The starting design is a 91-residue minibinder that lays its second and third helices across a mostly helical face of a core-binding (CB) domain-containing protein from Faecalitalea cylindroides.

Target sequence: MAIYSRMHNGKKQWQYRTYYKAIDGSRKQKNSKWFDTKKEAVLEESVFIQRKKDEPYCNLTFKEVCDLWMEQNYRRLKPTTCYTKKVYINMLSPFHDIKIENIKSVDVDTFFESKKSKS

Starting design: EMSAEEYKRKLEANIRALKRLLRRLRRKKKKSEKEEALIRIIRNLIEFARAILRNFKKYGKDEELFKLYIIGYFVTEQALKQIEKEIRKLQ

The two are predicted to dock like this:
């Protein structure tokens, strides 16, 4: 665990960087956004750590599931296919932070309607 | 590259697999909090996949919407693998 600081537009900001165990058992690092106070960064790190400890198995976000799929399948795909699939995942940004256990049919319908209005 | 019909068939197969896992978990008389969470997750994934299939029937030739079918297959396939791992740990 470590807390870092920077100067940005004349204001001191703070970031936590911490390790956690991913659902696949691998060790990963989380770099937070930059907070306006050190107290906020410390508090948010504690919340993040506790959330990871309390998450049931398979309690991943949509983005995390997509990333896991890419990690397990990229060797079987041509590099251009990997790039295209990453582009598709990025196009689904409205889903990225939704946990799989909370994804609902209305989220899908809303996304489809938003794409139809653009085309 | 797979066609929209191939992704649809694979998504339907993933729904069937999710239903089988759901039945296995529901057979247990007493369930842990983890098992109850897995049941909830599986039910939500089935509903998510059915919503994609419903929209596929409605908009199936729209190339921009085809991408959601692809990702729906990825999400359900990866979730199935992870859920099977978690079920094995409970044994």
């Amino acid at each position: 665990m470590a807390i870092y600081s920077r100067m940005h537009n004349g204001k001191k900001q703070w970031q936590y960087r911490t390790y956690y165990k991913a659902i696949d058992g691998s060790r990963k690092q989380k770099n937070s956004k930059w907070f306006d106070t050190k107290k906020e960064a410390v508090l948010e790190e504690s919340v993040f750590i506790q959330r990871k400890k309390d998450e049931p198995y398979c309690n991943l976000t949509f983005k995390e599931v997509c990333d896991l799929w890419m990690e397990q399948n990229y060797r079987r795909l041509k590099p251009t296919t990997c790039y295209t699939k990453k582009v598709y995942i990025n196009m689904l940004s409205p889903f990225h932070d939704i946990k799989i256990e909370n994804i609902k049919s209305v989220d899908v319908d809303t996304f489809f309607e938003s794409k139809k209005s653009k085309s | 590259e797979m066609s929209a019909e191939e992704y649809k068939r694979k998504l339907e197969a993933n729904i069937r697999a999710l239903k089988r896992l759901l039945r296995r978990l529901r057979r247990k008389k007493k369930k842990s909090e983890k098992e109850e969470a897995l049941i909830r997750i599986i039910r939500n994934l089935i509903e998510f996949a059915r919503a994609i299939l419903r929209n596929f029937k409605k908009y199936g030739k729209d190339e921009e919407l085809f991408k959601l079918y692809i990702i729906g297959y990825f999400v359900t396939e990866q979730a199935l693998k992870q859920i099977e791992k978690e079920i094995r740990k409970l044994q």

The binder's second helix runs past target I100, E101, V108 and F112, while its third covers target F62, V65, W69, K85 and Y88. All structures and outcomes here are computed predictions, not measurements, and real binding may differ. Each step modifies the working design, meaning the best so far, and replacements are always in the binder.

## Step 1: positions 41, 44 and 51

Q: In the second helix, I41 touches target C58 and E101, N44 hydrogen-bonds to the E101 backbone, and A51 meets target S105 and V108. What do I41→V, N44→D and A51→L do?

A: The variant underperforms in silico and is dropped. It has no reliable modelled placement. Aspartate may be repelled by target E101, or leucine may be too bulky, but neither is tested alone.

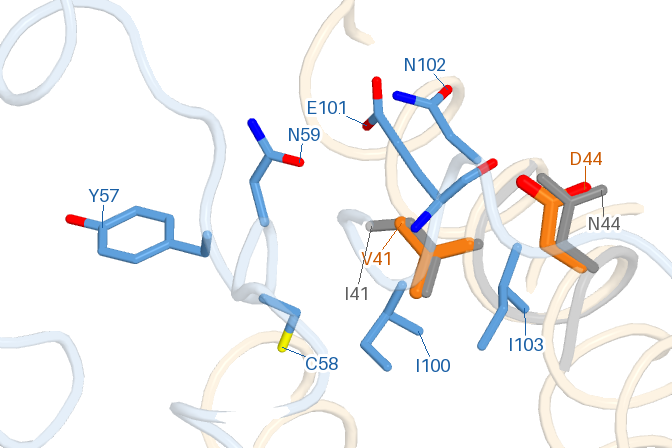
N44→D and I41→V, overlaid on the earlier pose near target C58 and E101, with old side chains gray, new ones orange and target residues blue. Each close-up shows one of several predicted models, with close polar atoms joined by dashes; the discussion ignores those that don't recur across predictions.

## Step 2: positions 74 and 78

Q: In the third helix, F74 rests on target W69 and K85, while Q78 touches target V65, L68 and W69 and hydrogen-bonds to Q72. How do F74→D and Q78→L fare?

A: Computed binding goes up sharply, and both enter the working design. D74 stays against target W69 and forms a salt bridge with K85, while L78 keeps the nonpolar contacts without the hydrogen bond. Charge pairing and a better hydrophobic match may both contribute.

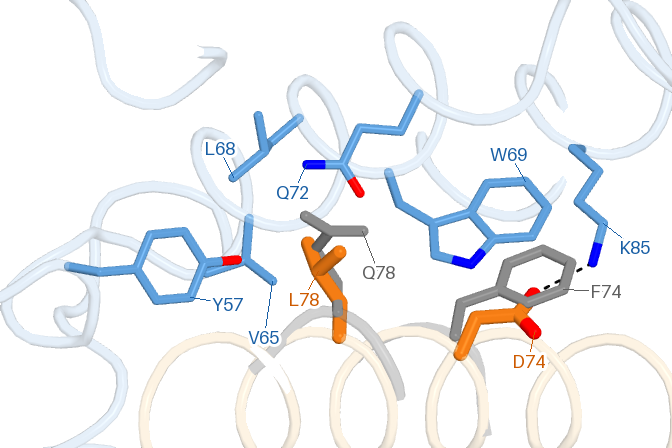
F74→D and Q78→L with target V65, L68, W69 and K85.

## Step 3: positions 37, 82 and 86

Q: A37 grazes target E101, Q82 leans on target Y57, and E86 just reaches that tyrosine. What follows from A37→I, Q82→Y and E86→V?

A: The set is predicted to be strongly deleterious. I37 reaches target I23, Y82 stays on target Y57 and V86 meets target P56, but binder N44 loses hydrogen bonds to the target backbone at I100 and I103. The added bulk may shift the binder.

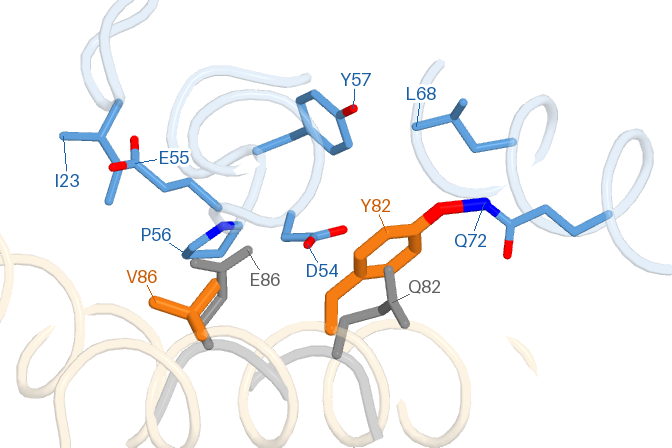
Q82→Y and E86→V near target P56 and Y57.

## Step 4: position 82

Q: Q82, late in the third helix, lies against target Y57. What does Q82→L do alone?

A: It outperforms the working design in silico and is kept. Leucine retains target Y57 and adds target C58 and L68, probably suiting this nonpolar patch better than an amide does. Elsewhere, binder K58 gains a salt bridge with target E113.

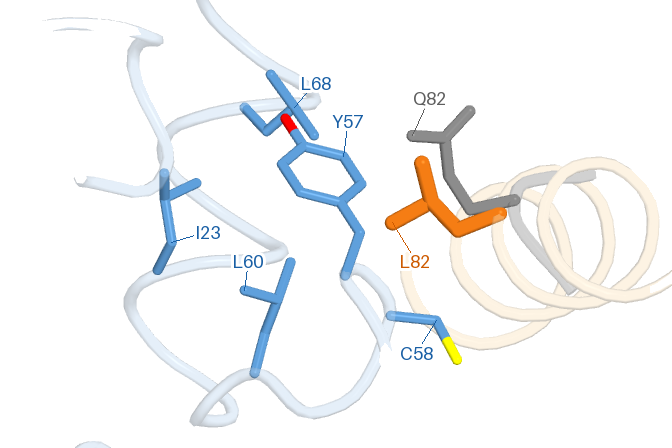
Q82→L beside target Y57, C58 and L68.

## Step 5: positions 74 and 82

Q: D74 pairs with target K85, and L82 touches target Y57, C58 and L68. What about D74→E with L82→H?

A: Computed binding goes down steeply. E74 preserves the salt bridge, but H82 retains only target Y57. Lost hydrophobic contact is a likely cause, though the longer acid may also cost something.

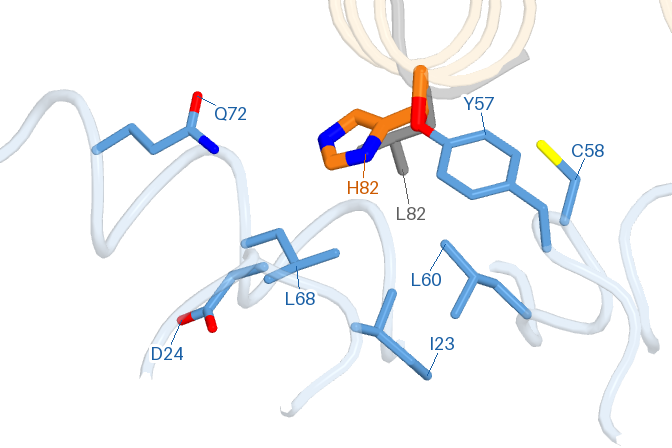
L82→H near target Y57, C58 and L68.

## Step 6: position 75

Q: V75, midway along the third helix, sits on target F62 and V65. How does V75→N compare?

A: It underperforms by a wide margin in silico. Asparagine has the same neighbours, so the likely penalty is burying an amide against side chains that cannot hydrogen-bond to it.

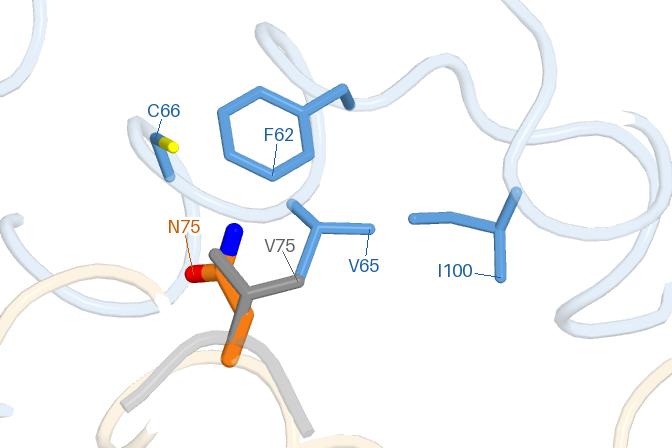
V75→N with target F62 and V65.

## Step 7: position 33

Q: E33, early in the second helix, makes no lasting contact with the target. What is the effect of E33→Y?

A: The replacement is predicted to be highly deleterious. Tyrosine finds no stable partner either. Binder I41, E64 and E86 lose touch with target E101, Y88 and P56, respectively, but the local contacts do not explain why.

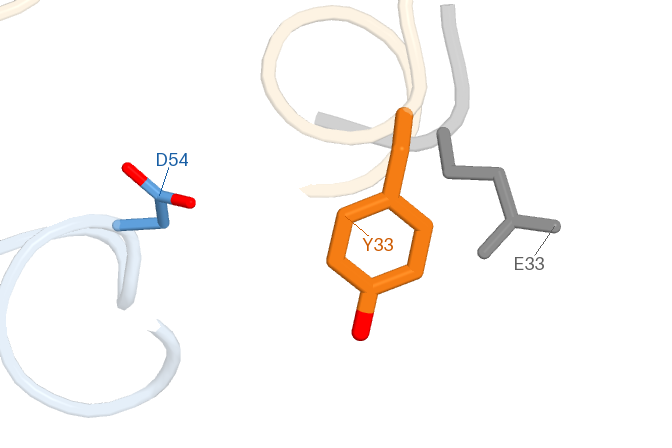
E33→Y near target D54.

## Step 8: positions 34, 54 and 86

Q: K34 touches target P56, and R54 forms a salt bridge with target D109. E86 lies along target P56 to C58, hydrogen-bonding to the Y57 backbone. What do K34→V, R54→E and E86→I do?

A: Computed binding goes far down, and the variant's position on the target is uncertain. E54 would face a like charge and the I86 side chain cannot hydrogen-bond, so either could contribute.

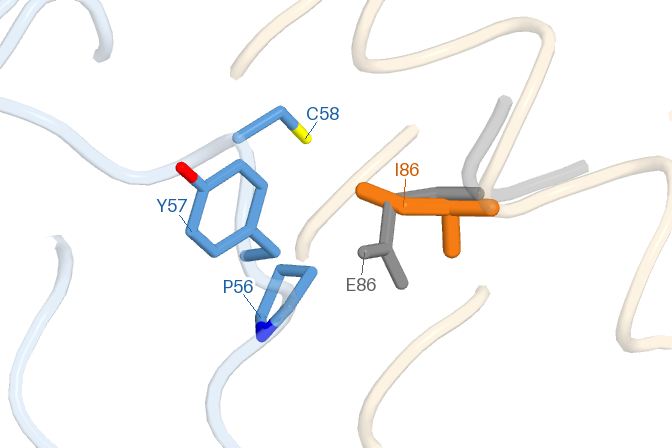
E86→I, overlaid on the earlier pose beside target P56, Y57 and C58.

## Step 9: positions 40 and 86

Q: R40 forms a salt bridge with target E101, and E86 bonds to the backbone of target Y57. How do R40→H and E86→R fare?

A: The pair underperforms in silico. H40 has no persistent partner, and R86 moves to the backbone of target D54. The lost salt bridge or the altered loop contact may be responsible.

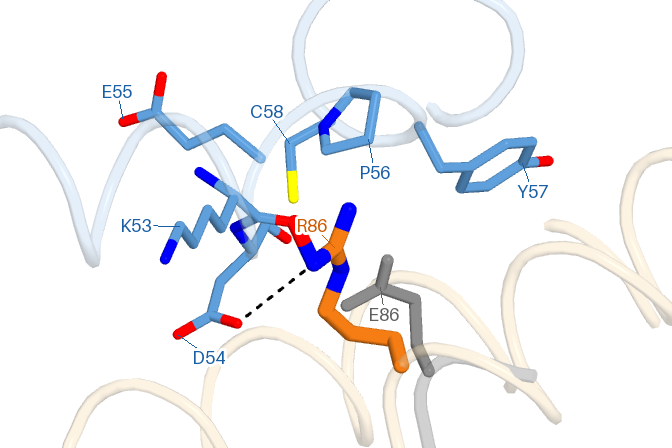
E86→R with target D54, P56 and Y57.

## Step 10: positions 74 and 82

Q: D74 meets target W69 and K85, and L82 meets target Y57, C58 and L68. What happens with D74→F and L82→Q?

A: Restoring these starting residues is predicted to be strongly deleterious. F74 reaches target I89 but forfeits the salt bridge, and Q82 keeps only target Y57. Binder L78 remains, so it seems insufficient to deliver the earlier gains alone.

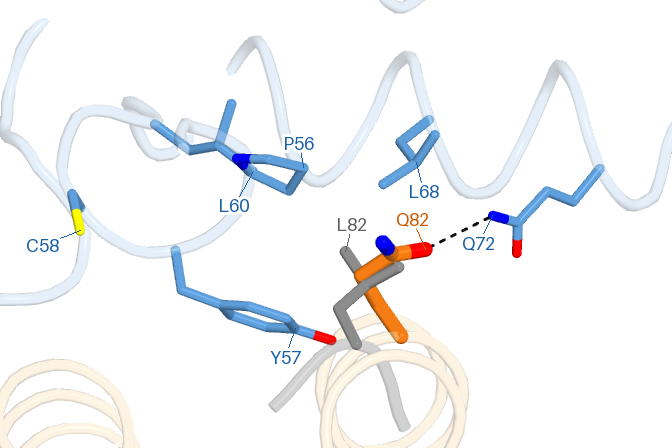
L82→Q beside target Y57, C58 and L68.

## Step 11: positions 65 and 86

Q: At opposite ends of the third helix, L65 touches target K115 and K116, and E86 lines target P56 to C58. What about L65→I with E86→Q?

A: Computed binding goes down markedly. I65 trades target K116 for F112, and Q86 only brushes target Y57. Isoleucine's branching near the backbone may fit poorly, although this step cannot separate the replacements.

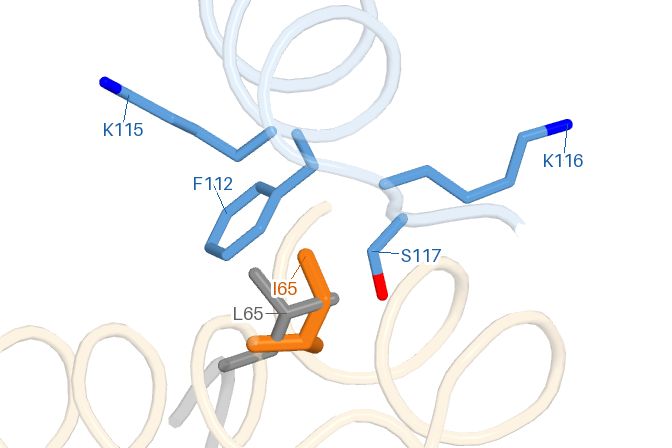
L65→I near target F112, K115 and K116.

## Step 12: positions 64 and 78

Q: E64 touches target Y88, and L78 covers target V65, L68 and W69. What results from E64→D and L78→V?

A: In silico, the variant underperforms heavily. D64 loses target Y88, V78 keeps its neighbours, and binder L82 slips off target Y57. Both new side chains are shorter, suggesting that reach matters at one or both sites.

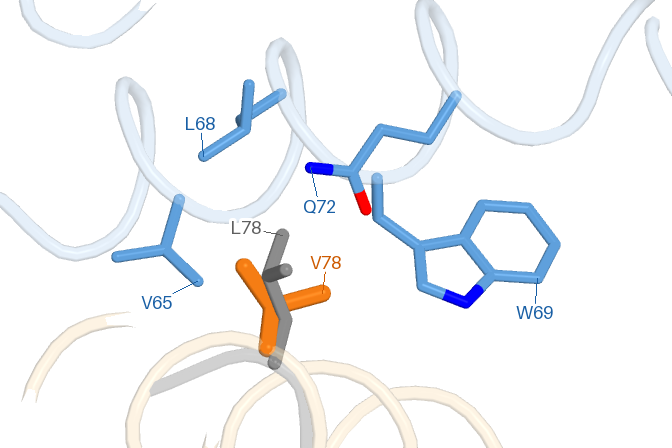
L78→V with target V65, L68 and W69.

## Step 13: positions 67, 68 and 69

Q: K67 touches target Y88, binder L68 nestles among target Y88, M91, L92, F111 and F112, and Y69 skims target F112. How do K67→M, L68→F and Y69→M fare?

A: They are predicted to be deleterious together. M67 adds target M91, L92 and F111, F68 exchanges target Y88 and M91 for F95 and V108, and M69 makes no lasting contact. Binder E64 loses target Y88, so the broader hydrophobic coverage may disturb the existing fit.

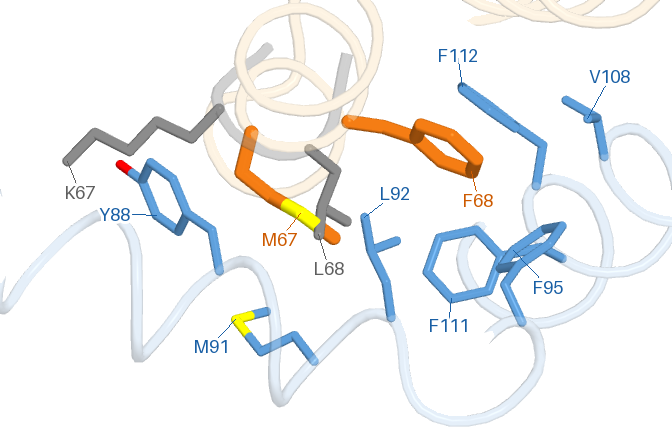
K67→M and L68→F among target Y88, M91, F95 and F111.

## Step 14: position 67

Q: K67 lies against target Y88. What does K67→V do alone?

A: Computed binding goes down. Valine keeps target Y88 and adds M91, but binder E64 and L68 both lose that tyrosine. Valine's branched shape, less favorable in helices, may unsettle its neighbours.

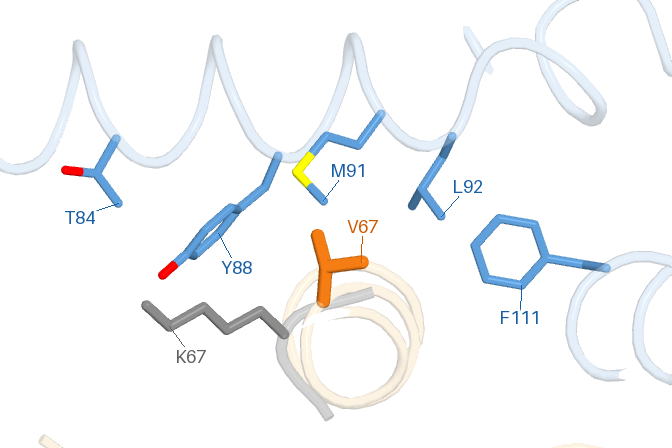
K67→V beside target Y88 and M91.

## Step 15: positions 67, 68 and 69

Q: K67 still meets target Y88, binder L68 fills the hollow between target Y88 and F112, and Y69 grazes that phenylalanine. How do K67→Q, L68→M and Y69→L fare?

A: The combination is predicted to be beneficial and joins the working design. Q67 and M68 keep their predecessors' partners, while L69 settles against target F112. That firmer contact and methionine's flexibility may help, but no replacement earns individual credit.

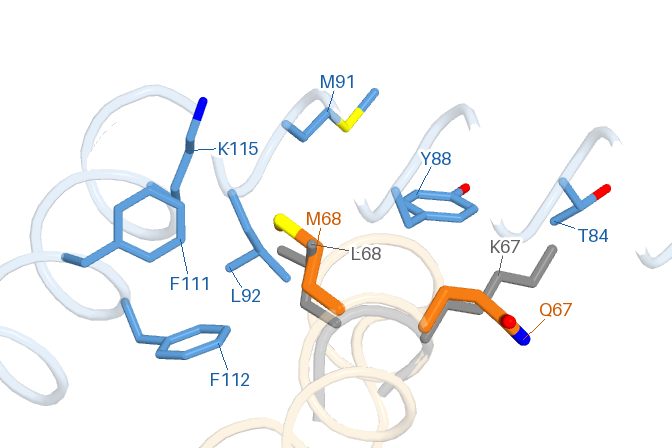
K67→Q and L68→M among target Y88, M91, L92 and F112.

## Step 16: position 86

Q: E86 lines target P56 to C58 and hydrogen-bonds to the Y57 backbone. What does E86→Q do alone?

A: It is predicted to be roughly neutral and is not adopted. Q86 touches target I23 and P56 without that hydrogen bond, which therefore seems dispensable. This points toward L65→I in step 11, though the surrounding sequence has since changed.

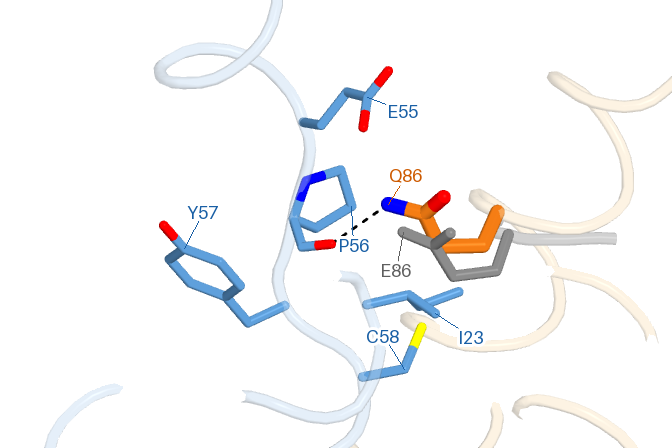
E86→Q near target I23, P56 and Y57.

## Step 17: position 41

Q: I41 contacts target C58, N59 and E101. How does I41→V compare?

A: Computed binding is about unchanged, and I41 stays. Valine keeps target C58 and E101, which apparently suffices. N44→D or A51→L thus looks the likelier cause in step 1, albeit in a different background.

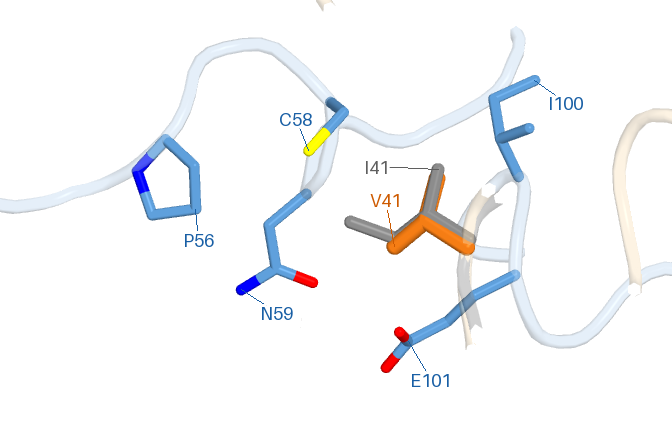
I41→V with target C58, N59 and E101.

## The resulting design

The best design comes from step 15 and far outperforms the start in silico. It carries K67→Q, L68→M, Y69→L, F74→D, Q78→L and Q82→L.

Final sequence: EMSAEEYKRKLEANIRALKRLLRRLRRKKKKSEKEEALIRIIRNLIEFARAILRNFKKYGKDEELFQMLIIGYDVTELALKLIEKEIRKLQ

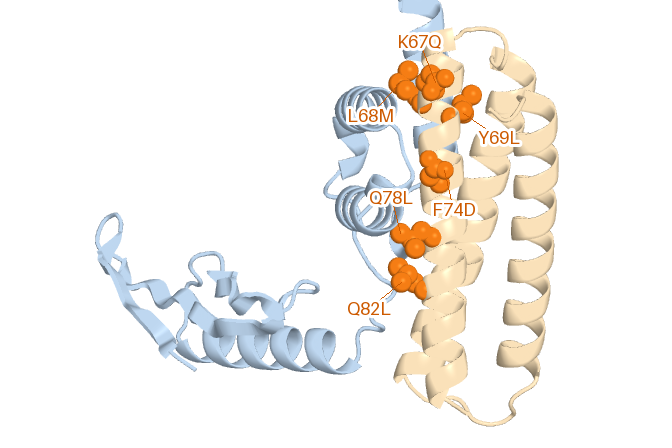
The final complex, with the target pale blue, the binder pale orange and side chains that differ from the start as orange spheres.

## What the target wants

The predictions favor a hydrophobic stripe along the binder's third helix: M68 and L69 at target F112, V75 at target F62 and V65, L78 at target W69, and L82 at target Y57, C58 and L68. Single replacements support V75 and L82 most directly. Binder F48 and I71 also sit in the nonpolar interface but are never varied.

Around that stripe, the favored design pairs D74 with target K85 and R54 with target D109, bonds N44 to the target backbone, and sets long polar side chains at 64 and 67 against target Y88. Evidence for most of these comes from combined replacements. Binder position 41 tolerates valine, and 86 tolerates glutamine.

The predictions disfavor polar residues at binder positions 75 and 82, valine at 67, tyrosine at 33, and probably isoleucine at 65 and acids facing target E101 or D109. They favor side chains that match the local shape and polarity over those that simply touch more of the target.